# Mutations in a Minibinder Against a Sphingomonadaceae Outer Membrane β-Barrel Protein

The target is an outer membrane protein beta-barrel domain-containing protein from Sphingomonadaceae. Proteins of this class span the outer membrane of Gram-negative bacteria as closed β-sheets. The sequence used may be one domain of the protein.

Target sequence: MRFLIAVAAGAMLSTPAYAQSFPGARIEANLGWDHLAGKVTYEDSAFPEDNFKLKDNTDGVLYGVTIGYDMKVAERIYLGIEGSADFTDNKKCSEVFGEDRACFKAKRNLAAGVRLGGGLSKSDLVYVGAAYVNGRATISYDDNLDPSNDFSYSDNRDGYRLSAGLEHRVSGNVFTKLEYRYSDYKDYKASAGTESASLGFDRHQVVAGIGARF

The binder is a 94-residue minibinder whose three helices all contribute to the interface.

Starting binder sequence: DLEEEFEKLIKAFEEFLEKIKKKFKKNADKNGDDLKYVLLAKFAERFLKNIQAALKAYKKRKKKKKGKKDDKKDKKKIRPYKARFRFLELFLNN

Co-folded model of the target and the binder:
């Protein structure tokens, strides 16, 4: 009886509630705003007056899931890995040659990366992250004058994501988060002599989520 | 002749659009190139619309006989469109 009481008391004293709030596996459901920007630059070092930059963008809703695992690596410091899959309704359509239509549609976006978090309290975590991303887009083309010219294909682009956010534990193992994401995808580039041109895409996202830890 | 220069550039953009349309159709199953061709076509179309508006404005000013002074301003406007055509050619050839 005395031995069992001492073991039970020792177990209760050795389990700090603060340390159990943030480590472990997690799953998240996310909803947010996706700002996709395309940019074009042209530069000629011999004739800088000919330089130009064009930018266009499209906005949409995103939704997705994240899975991750976090470890305590020091007092109030947590290091984790995560993967996410996101989807968006972001698209833009227009005529190309007349009596036709081309649509650019952002599709799934996959990310895998790490995050470093700091505990601000028993229930609040601030974090930053870096990830490899792969974004998929679909180009569709419809020719109203000759449907045999219709095409659809998809392309994937690699990139990186930088993120920052905060988690708030609301009850037991359930938390909410607010996260900002910046993603930049590999550019299409061309050059000849003193001329250079690039076509690039980047994303800004604001994401709110609900998650659970195990 | 500035009107002729505008019309030559418009024709060059129209021919570029037709060239890209053929390449887009021919390369529908190739990764990466189809996105490039669609984006080049969209930029060329945007530039073409803008230079057509500039030519229309030039013709309107020519009828009002403001020619010499307005021609200098219109020559400044055509130069950026020539640079945009070089951009399209550079990106297509790489």

All structures and binding effects described here are computed by a structure prediction model; none has been measured in the laboratory.

The target site is mostly β-strand, with short helical and loop segments. It combines aromatic residues (Y42, F52, F97, Y141, F151, Y153, Y188), a small, largely nonpolar stretch (A190 to L199) and scattered acids (E49, D50, D100, D143, E195). In the starting model, binder helix 1 lies against F97, Y141 and F151. Helix 2 covers V40, L54, I139 and L199, and helix 3 places arginines near E49, D50 and E195 and nonpolar side chains near A190 to L199. Each candidate below is compared with the baseline, the best design so far.

## F24I, G32P and F87M

This candidate changes three binder positions. F24, on helix 1, contacts target Y141 and F151. G32, in the loop before helix 2, lies at the edge of Y153, D155 and Y188. F87, on helix 3, contacts V40, Y42, F52 and A197.

According to the structural model, the three mutations together increase binding to the target. I24 keeps only a marginal contact with Y141, and P32 stays near Y153. M87 retains V40, Y42 and F52 but not A197. The contacts, fewer at these positions, do not explain the gain, and no single mutation can be credited. All three enter the baseline.

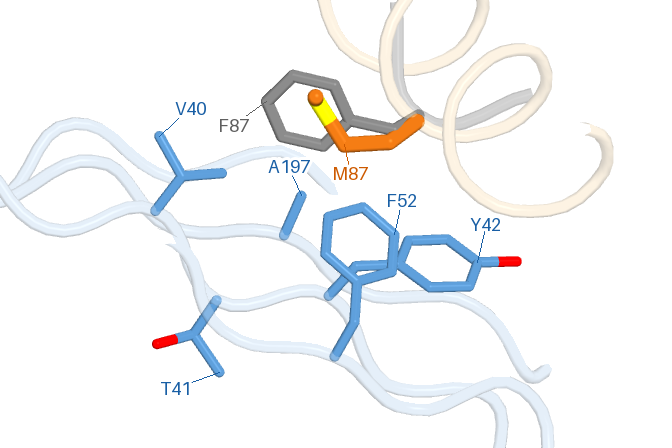
Binder mutation F87M near target residues V40, T41, Y42, F52 and A197, with the old side chain in gray, the new one in orange and the target in blue. Dashes in these pictures mark polar contacts in a single prediction; only those that persist from model to model count as bonds in the text.

## K25E, L35V and R79H

K25, on helix 1, contacts target N149. L35, on helix 2, contacts I139. R79, on helix 3, forms salt bridges with E49 and D50.

Once these three mutations are made, the binder is predicted to grip the target far more loosely than the baseline does. The model gives no reliable placement for the variant, so its new contacts cannot be read. A likely contributor is charge: K25E introduces an acid, and R79H weakens the positive charge facing E49 and D50. The individual effects remain unseparated, and the baseline stands.

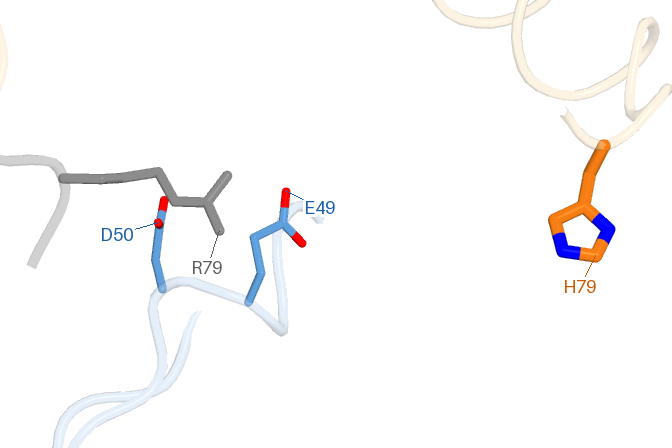
Binder mutation R79H near target residues E49 and D50, with the variant laid onto the earlier design's pose.

## F91M

F91 sits near the end of helix 3, where it contacts target A190, A197 and S198.

Once F91M is in the sequence, predicted affinity is higher. M91 reaches Y188, K189, A190, A197 and L199. The binder also shifts: K21 gains Y141 and I24 gains F151, while L35 loses I139. Methionine is flexible and nonpolar, which may suit this mixed surface, although the shift could matter as much. F91M joins the baseline.

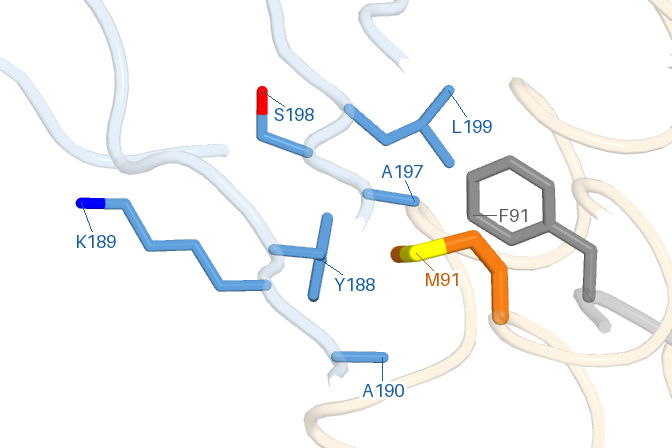
Binder mutation F91M near target residues Y188, K189, A190, A197, S198 and L199.

## M87F and M91F

This candidate returns both helix 3 methionines to phenylalanine. M87 contacts target V40, Y42 and F52; M91 contacts Y188, K189, A190, A197 and L199.

According to the structural model, the paired mutations decrease binding to the target. Yet F87 regains A197 and F91 adds S198, with every earlier contact at the two positions kept. Contact alone therefore does not account for the loss; the rigidity of the aromatic rings may play a part. The pair does not show which reversal costs more. Both methionines stay.

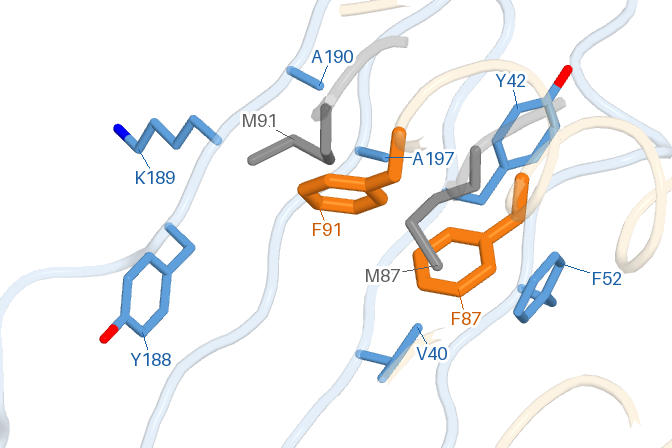
Binder mutations M87F and M91F near target residues V40, Y42, F52, Y188, K189, A190 and A197.

## D29G

D29 lies in the loop between helices 1 and 2, at the margin of target Y153.

Once D29G is made, the binder is predicted to grip the target more tightly than the baseline does. G29 sits just within reach of F151 and Y153. Elsewhere, I20 and I24 gain F97, and K25 exchanges its contacts with F151 and the S148 backbone for one with Y141. Removing a charged side chain beside two aromatic residues plausibly helps. D29G is carried forward.

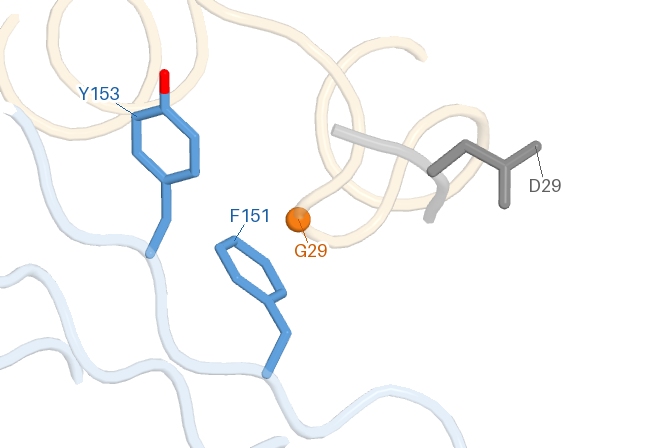
Binder mutation D29G near target residues F151 and Y153, with the old binder laid onto the new pose.

## K21Q, A28G and R86K

K21, on helix 1, contacts target F97. A28, in the following loop, lies at the edge of F151. R86, on helix 3, contacts Y42 and forms a salt bridge with E195.

Once these mutations are in the sequence, predicted affinity is lower. Q21 still meets F97, and G28 remains at the margin of F151. K86 keeps Y42 but pairs with D44 and D50 instead of E195. E45 also loses its hydrogen bond to the F97 backbone. The exchanged salt bridge is one possible cause, but the three mutations are not separated. None is kept.

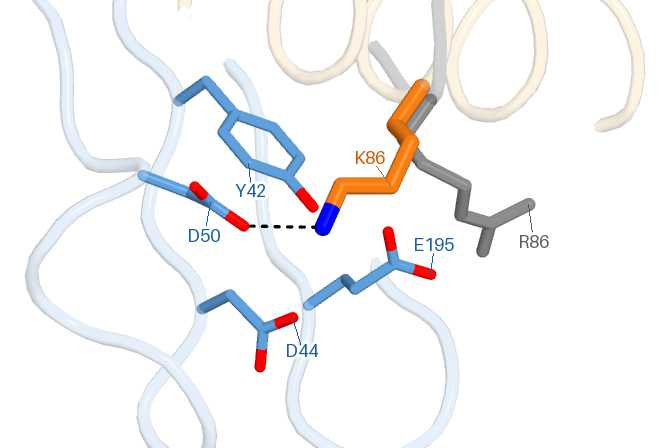
Binder mutation R86K near target residues Y42, D44, D50 and E195.

## L17V and E45K

L17, on helix 1, contacts target F97. E45, on helix 2, contacts V96, and its side chain hydrogen-bonds to the F97 backbone.

According to the structural model, this pair of mutations decreases binding to the target. V17 still touches F97, and K45 keeps V96 but hydrogen-bonds to that residue's backbone rather than to F97's. K25 loses Y141. Valine's smaller side chain may fill the space beside F97 less well, though the charge reversal at position 45 could equally be responsible. The baseline is unchanged.

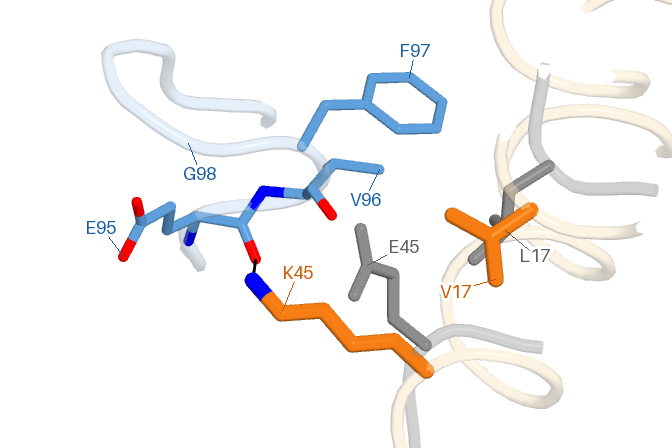
Binder mutations L17V and E45K near target residues E95, V96, F97 and G98.

## K21R, G29A and L40F

K21 contacts target F97. G29 lies at the margin of F151 and Y153. L40, on helix 2, contacts L199.

Once these mutations are made, the binder is predicted to grip the target far more loosely than the baseline does. R21 remains on F97 and A29 near F151, but F40 has no lasting contact with the target. I20 also loses F97, K25 loses Y141 and K36 loses Y188. The bulkier phenylalanine may fit poorly at position 40, although the combination leaves that unproven. All three mutations are dropped.

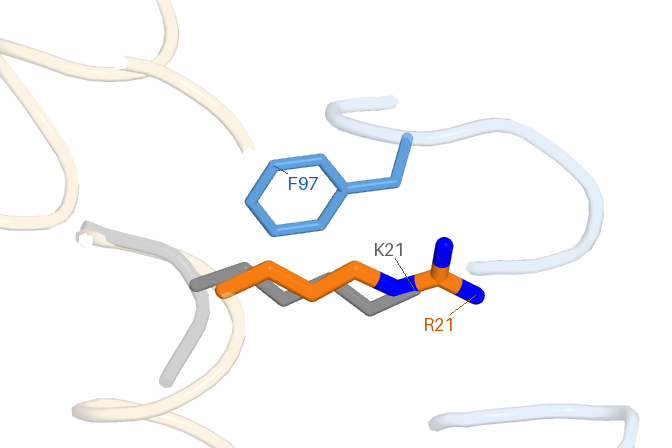
Binder mutation K21R near target residue F97.

## R84F

R84, on helix 3, contacts target F52.

Once R84F is in the sequence, predicted affinity is much lower. F84 keeps F52 and adds L54, while R86 gains a hydrogen bond to Y42 and a salt bridge with D50. The visible contacts thus do not explain the loss. Removal of a positive charge from a binder facing several acids is a possible factor. R84 stays.

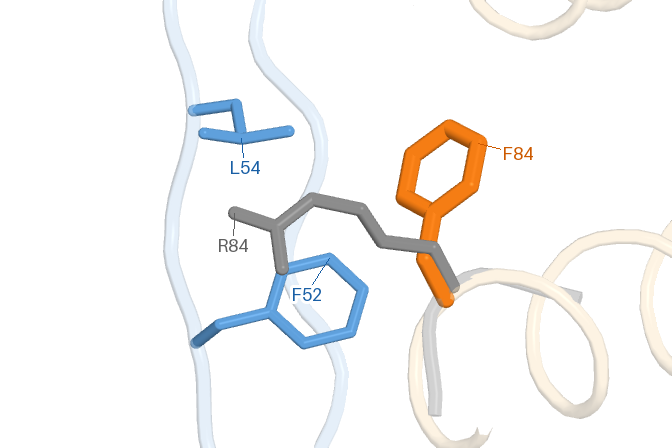
Binder mutation R84F near target residues F52 and L54.

## N31D and D34S

N31, in the loop before helix 2, lies at the edge of target Y153. D34, at the start of that helix, contacts the same tyrosine more fully.

According to the structural model, the two mutations together increase binding to the target. D31 and S34 both keep their neighbor Y153, and I24 gains Y141. The pair moves a negative charge from position 34 to position 31, leaving a small, neutral polar residue against the tyrosine, which may suit it better. Neither mutation is tested alone. Both enter the baseline.

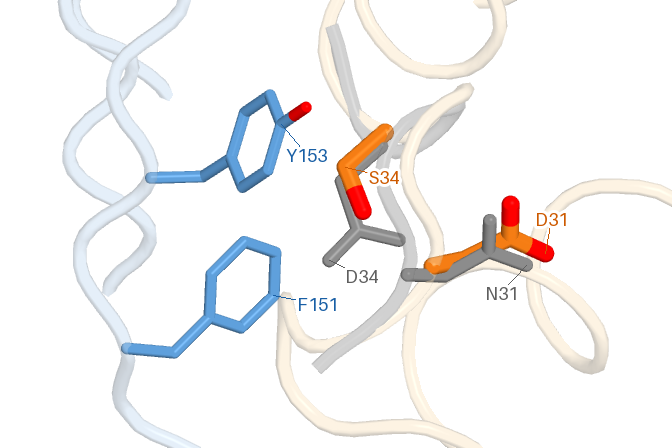
Binder mutations N31D and D34S near target residues F151 and Y153.

## A28K and K42M

A28 lies at the margin of target F151. K42, on helix 2, hydrogen-bonds to S94.

Once both mutations are made, the binder is predicted to grip the target about as tightly as the baseline does. K28 hydrogen-bonds to the S148 backbone and contacts N149; M42 gives up S94 and contacts A102. A polar contact gained at one position may offset the one lost at the other. The baseline is retained.

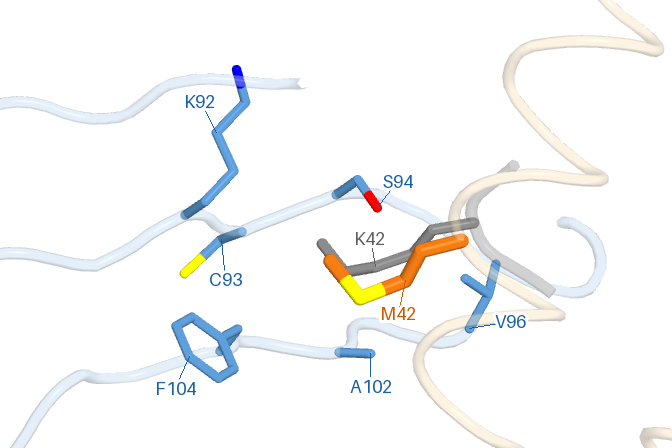
Binder mutation K42M near target residues K92, C93, S94, V96, A102 and F104.

## K36L, R46N and I78V

K36, on helix 2, contacts target Y188. R46, farther along the helix, hydrogen-bonds to the K55 backbone. I78, on helix 3, has no steady target contact.

Once these mutations are in the sequence, predicted affinity is much lower. The binder shifts, L36 no longer holds Y188, and N46 contacts Y153 instead of K55. V78 remains uninvolved. L17 loses F97, and K25 loses its salt bridge with D100. Losing two positive charges may contribute, but the cause cannot be assigned to one position. All three mutations are set aside.

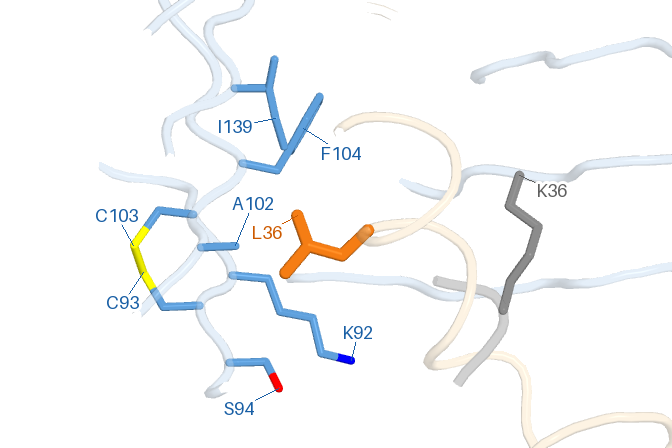
Binder mutation K36L near target residues K92, C93, S94, A102, C103, F104 and I139, with the old binder laid onto the new pose.

## K36L, E45N and R84F

K36 contacts target Y188; E45 contacts V96 and hydrogen-bonds to the F97 backbone; R84 contacts F52.

According to the structural model, this combination sharply decreases binding to the target. L36 keeps Y188 this time. N45 keeps V96 but hydrogen-bonds to its backbone instead of F97's, and F84 spans F52 and L54. K25 again loses D100. R84F alone is already predicted to be very costly in an earlier baseline, so it may account for much of the loss; the shares of K36L and E45N are unknown. The baseline stands.

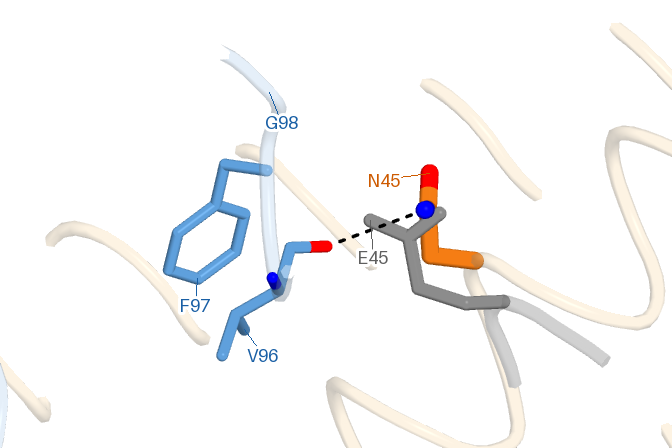
Binder mutation E45N near target residues V96, F97 and G98.

## R84F in the current baseline

This candidate places R84F alone in the baseline that now carries D31 and S34. R84 again contacts target F52.

Once R84F is made, the binder is predicted to grip the target far more loosely than the baseline does. F84 contacts F52 and L54, R46 gains a salt bridge with D56, and R86 hydrogen-bonds to Y42 while losing its packing there. As before, added contacts do not rescue the design, which is consistent with a need for positive charge at this position. R84 is kept.

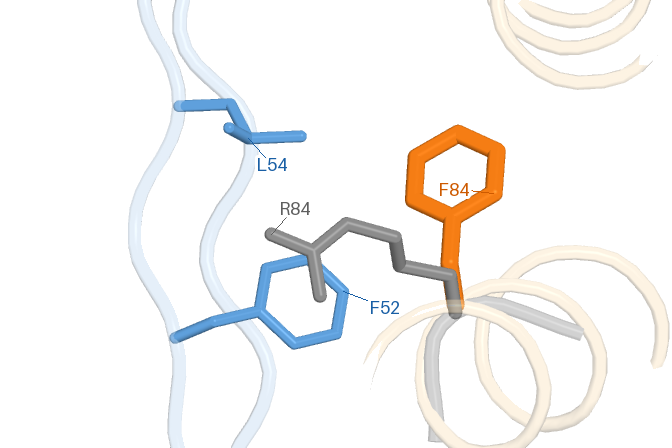
Binder mutation R84F, made in the later baseline, near target residues F52 and L54.

## D71K

D71 lies in the loop between helices 2 and 3, without a steady contact to the target.

Once D71K is in the sequence, predicted affinity is essentially unchanged. K71 is equally remote from the target. Small changes appear elsewhere, with K25 gaining N149 and N94 losing A190. Distance from the interface plausibly explains the tolerance. The mutation is not carried forward.

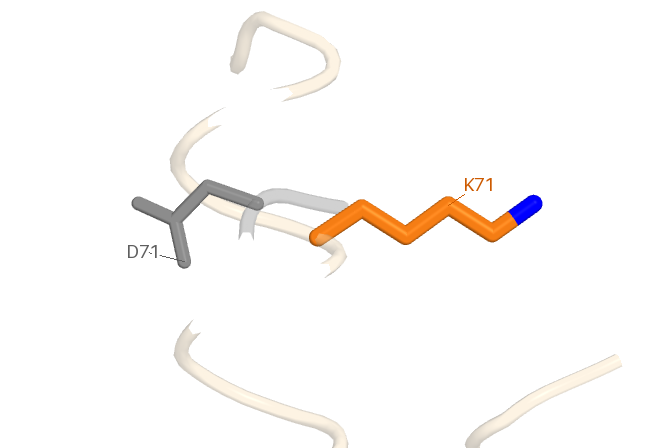
Binder mutation D71K, with no target residue close enough to be drawn.

## The final design

The best design carries F24I, D29G, N31D, G32P, D34S, F87M and F91M. Its binding is predicted to be far stronger than that of the starting design, and its modelled interface is confident.

Final binder sequence: DLEEEFEKLIKAFEEFLEKIKKKIKKNAGKDPDSLKYVLLAKFAERFLKNIQAALKAYKKRKKKKKGKKDDKKDKKKIRPYKARFRMLELMLNN

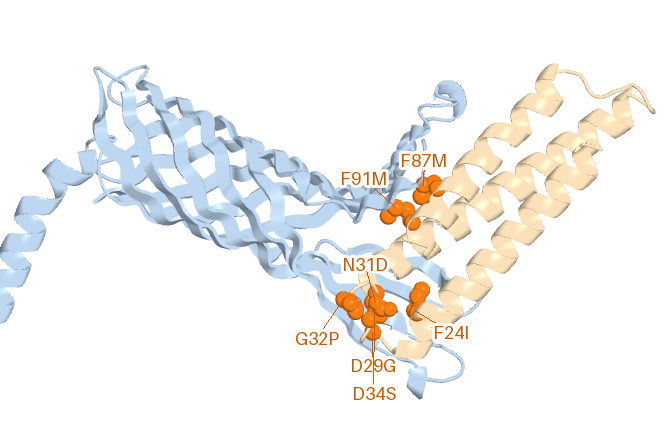
The whole final complex, with the target in pale blue, the binder in pale orange and the side chains that differ from the start as orange spheres.

## What this target wants from a binder

The predictions favor a nonpolar face on helix 1, where L17, I20 and I24 meet target F97, with I24 also reaching Y141 and F151. K25 beside them suits the acids D100 and D143. On helix 2, L35, V38, L39, L40 and F43 cover I139 and L199, while K42, E45 and R46 add polar contacts along the edge. Substitutions at L40 and E45 appear only in weaker combinations, so their own costs stay uncertain.

In the loop before helix 2, the predictions favor glycine over aspartate at position 29, near F151 and Y153. Serine at position 34 is favored only together with D31.

On helix 3, methionine is favored over phenylalanine at position 91, against Y188 and A197. M87 also belongs to the better designs, but its separate effect is unknown. R79 and R86 match the acids E49, D50 and E195. The clearest warning concerns R84: phenylalanine there is predicted to be very costly in two baselines, even though it touches more of the target. More contact is therefore not a sufficient guide. The predictions advise against giving up positive charge near the acidic patches, and suggest that positions far from the interface, such as 71, are freer to change.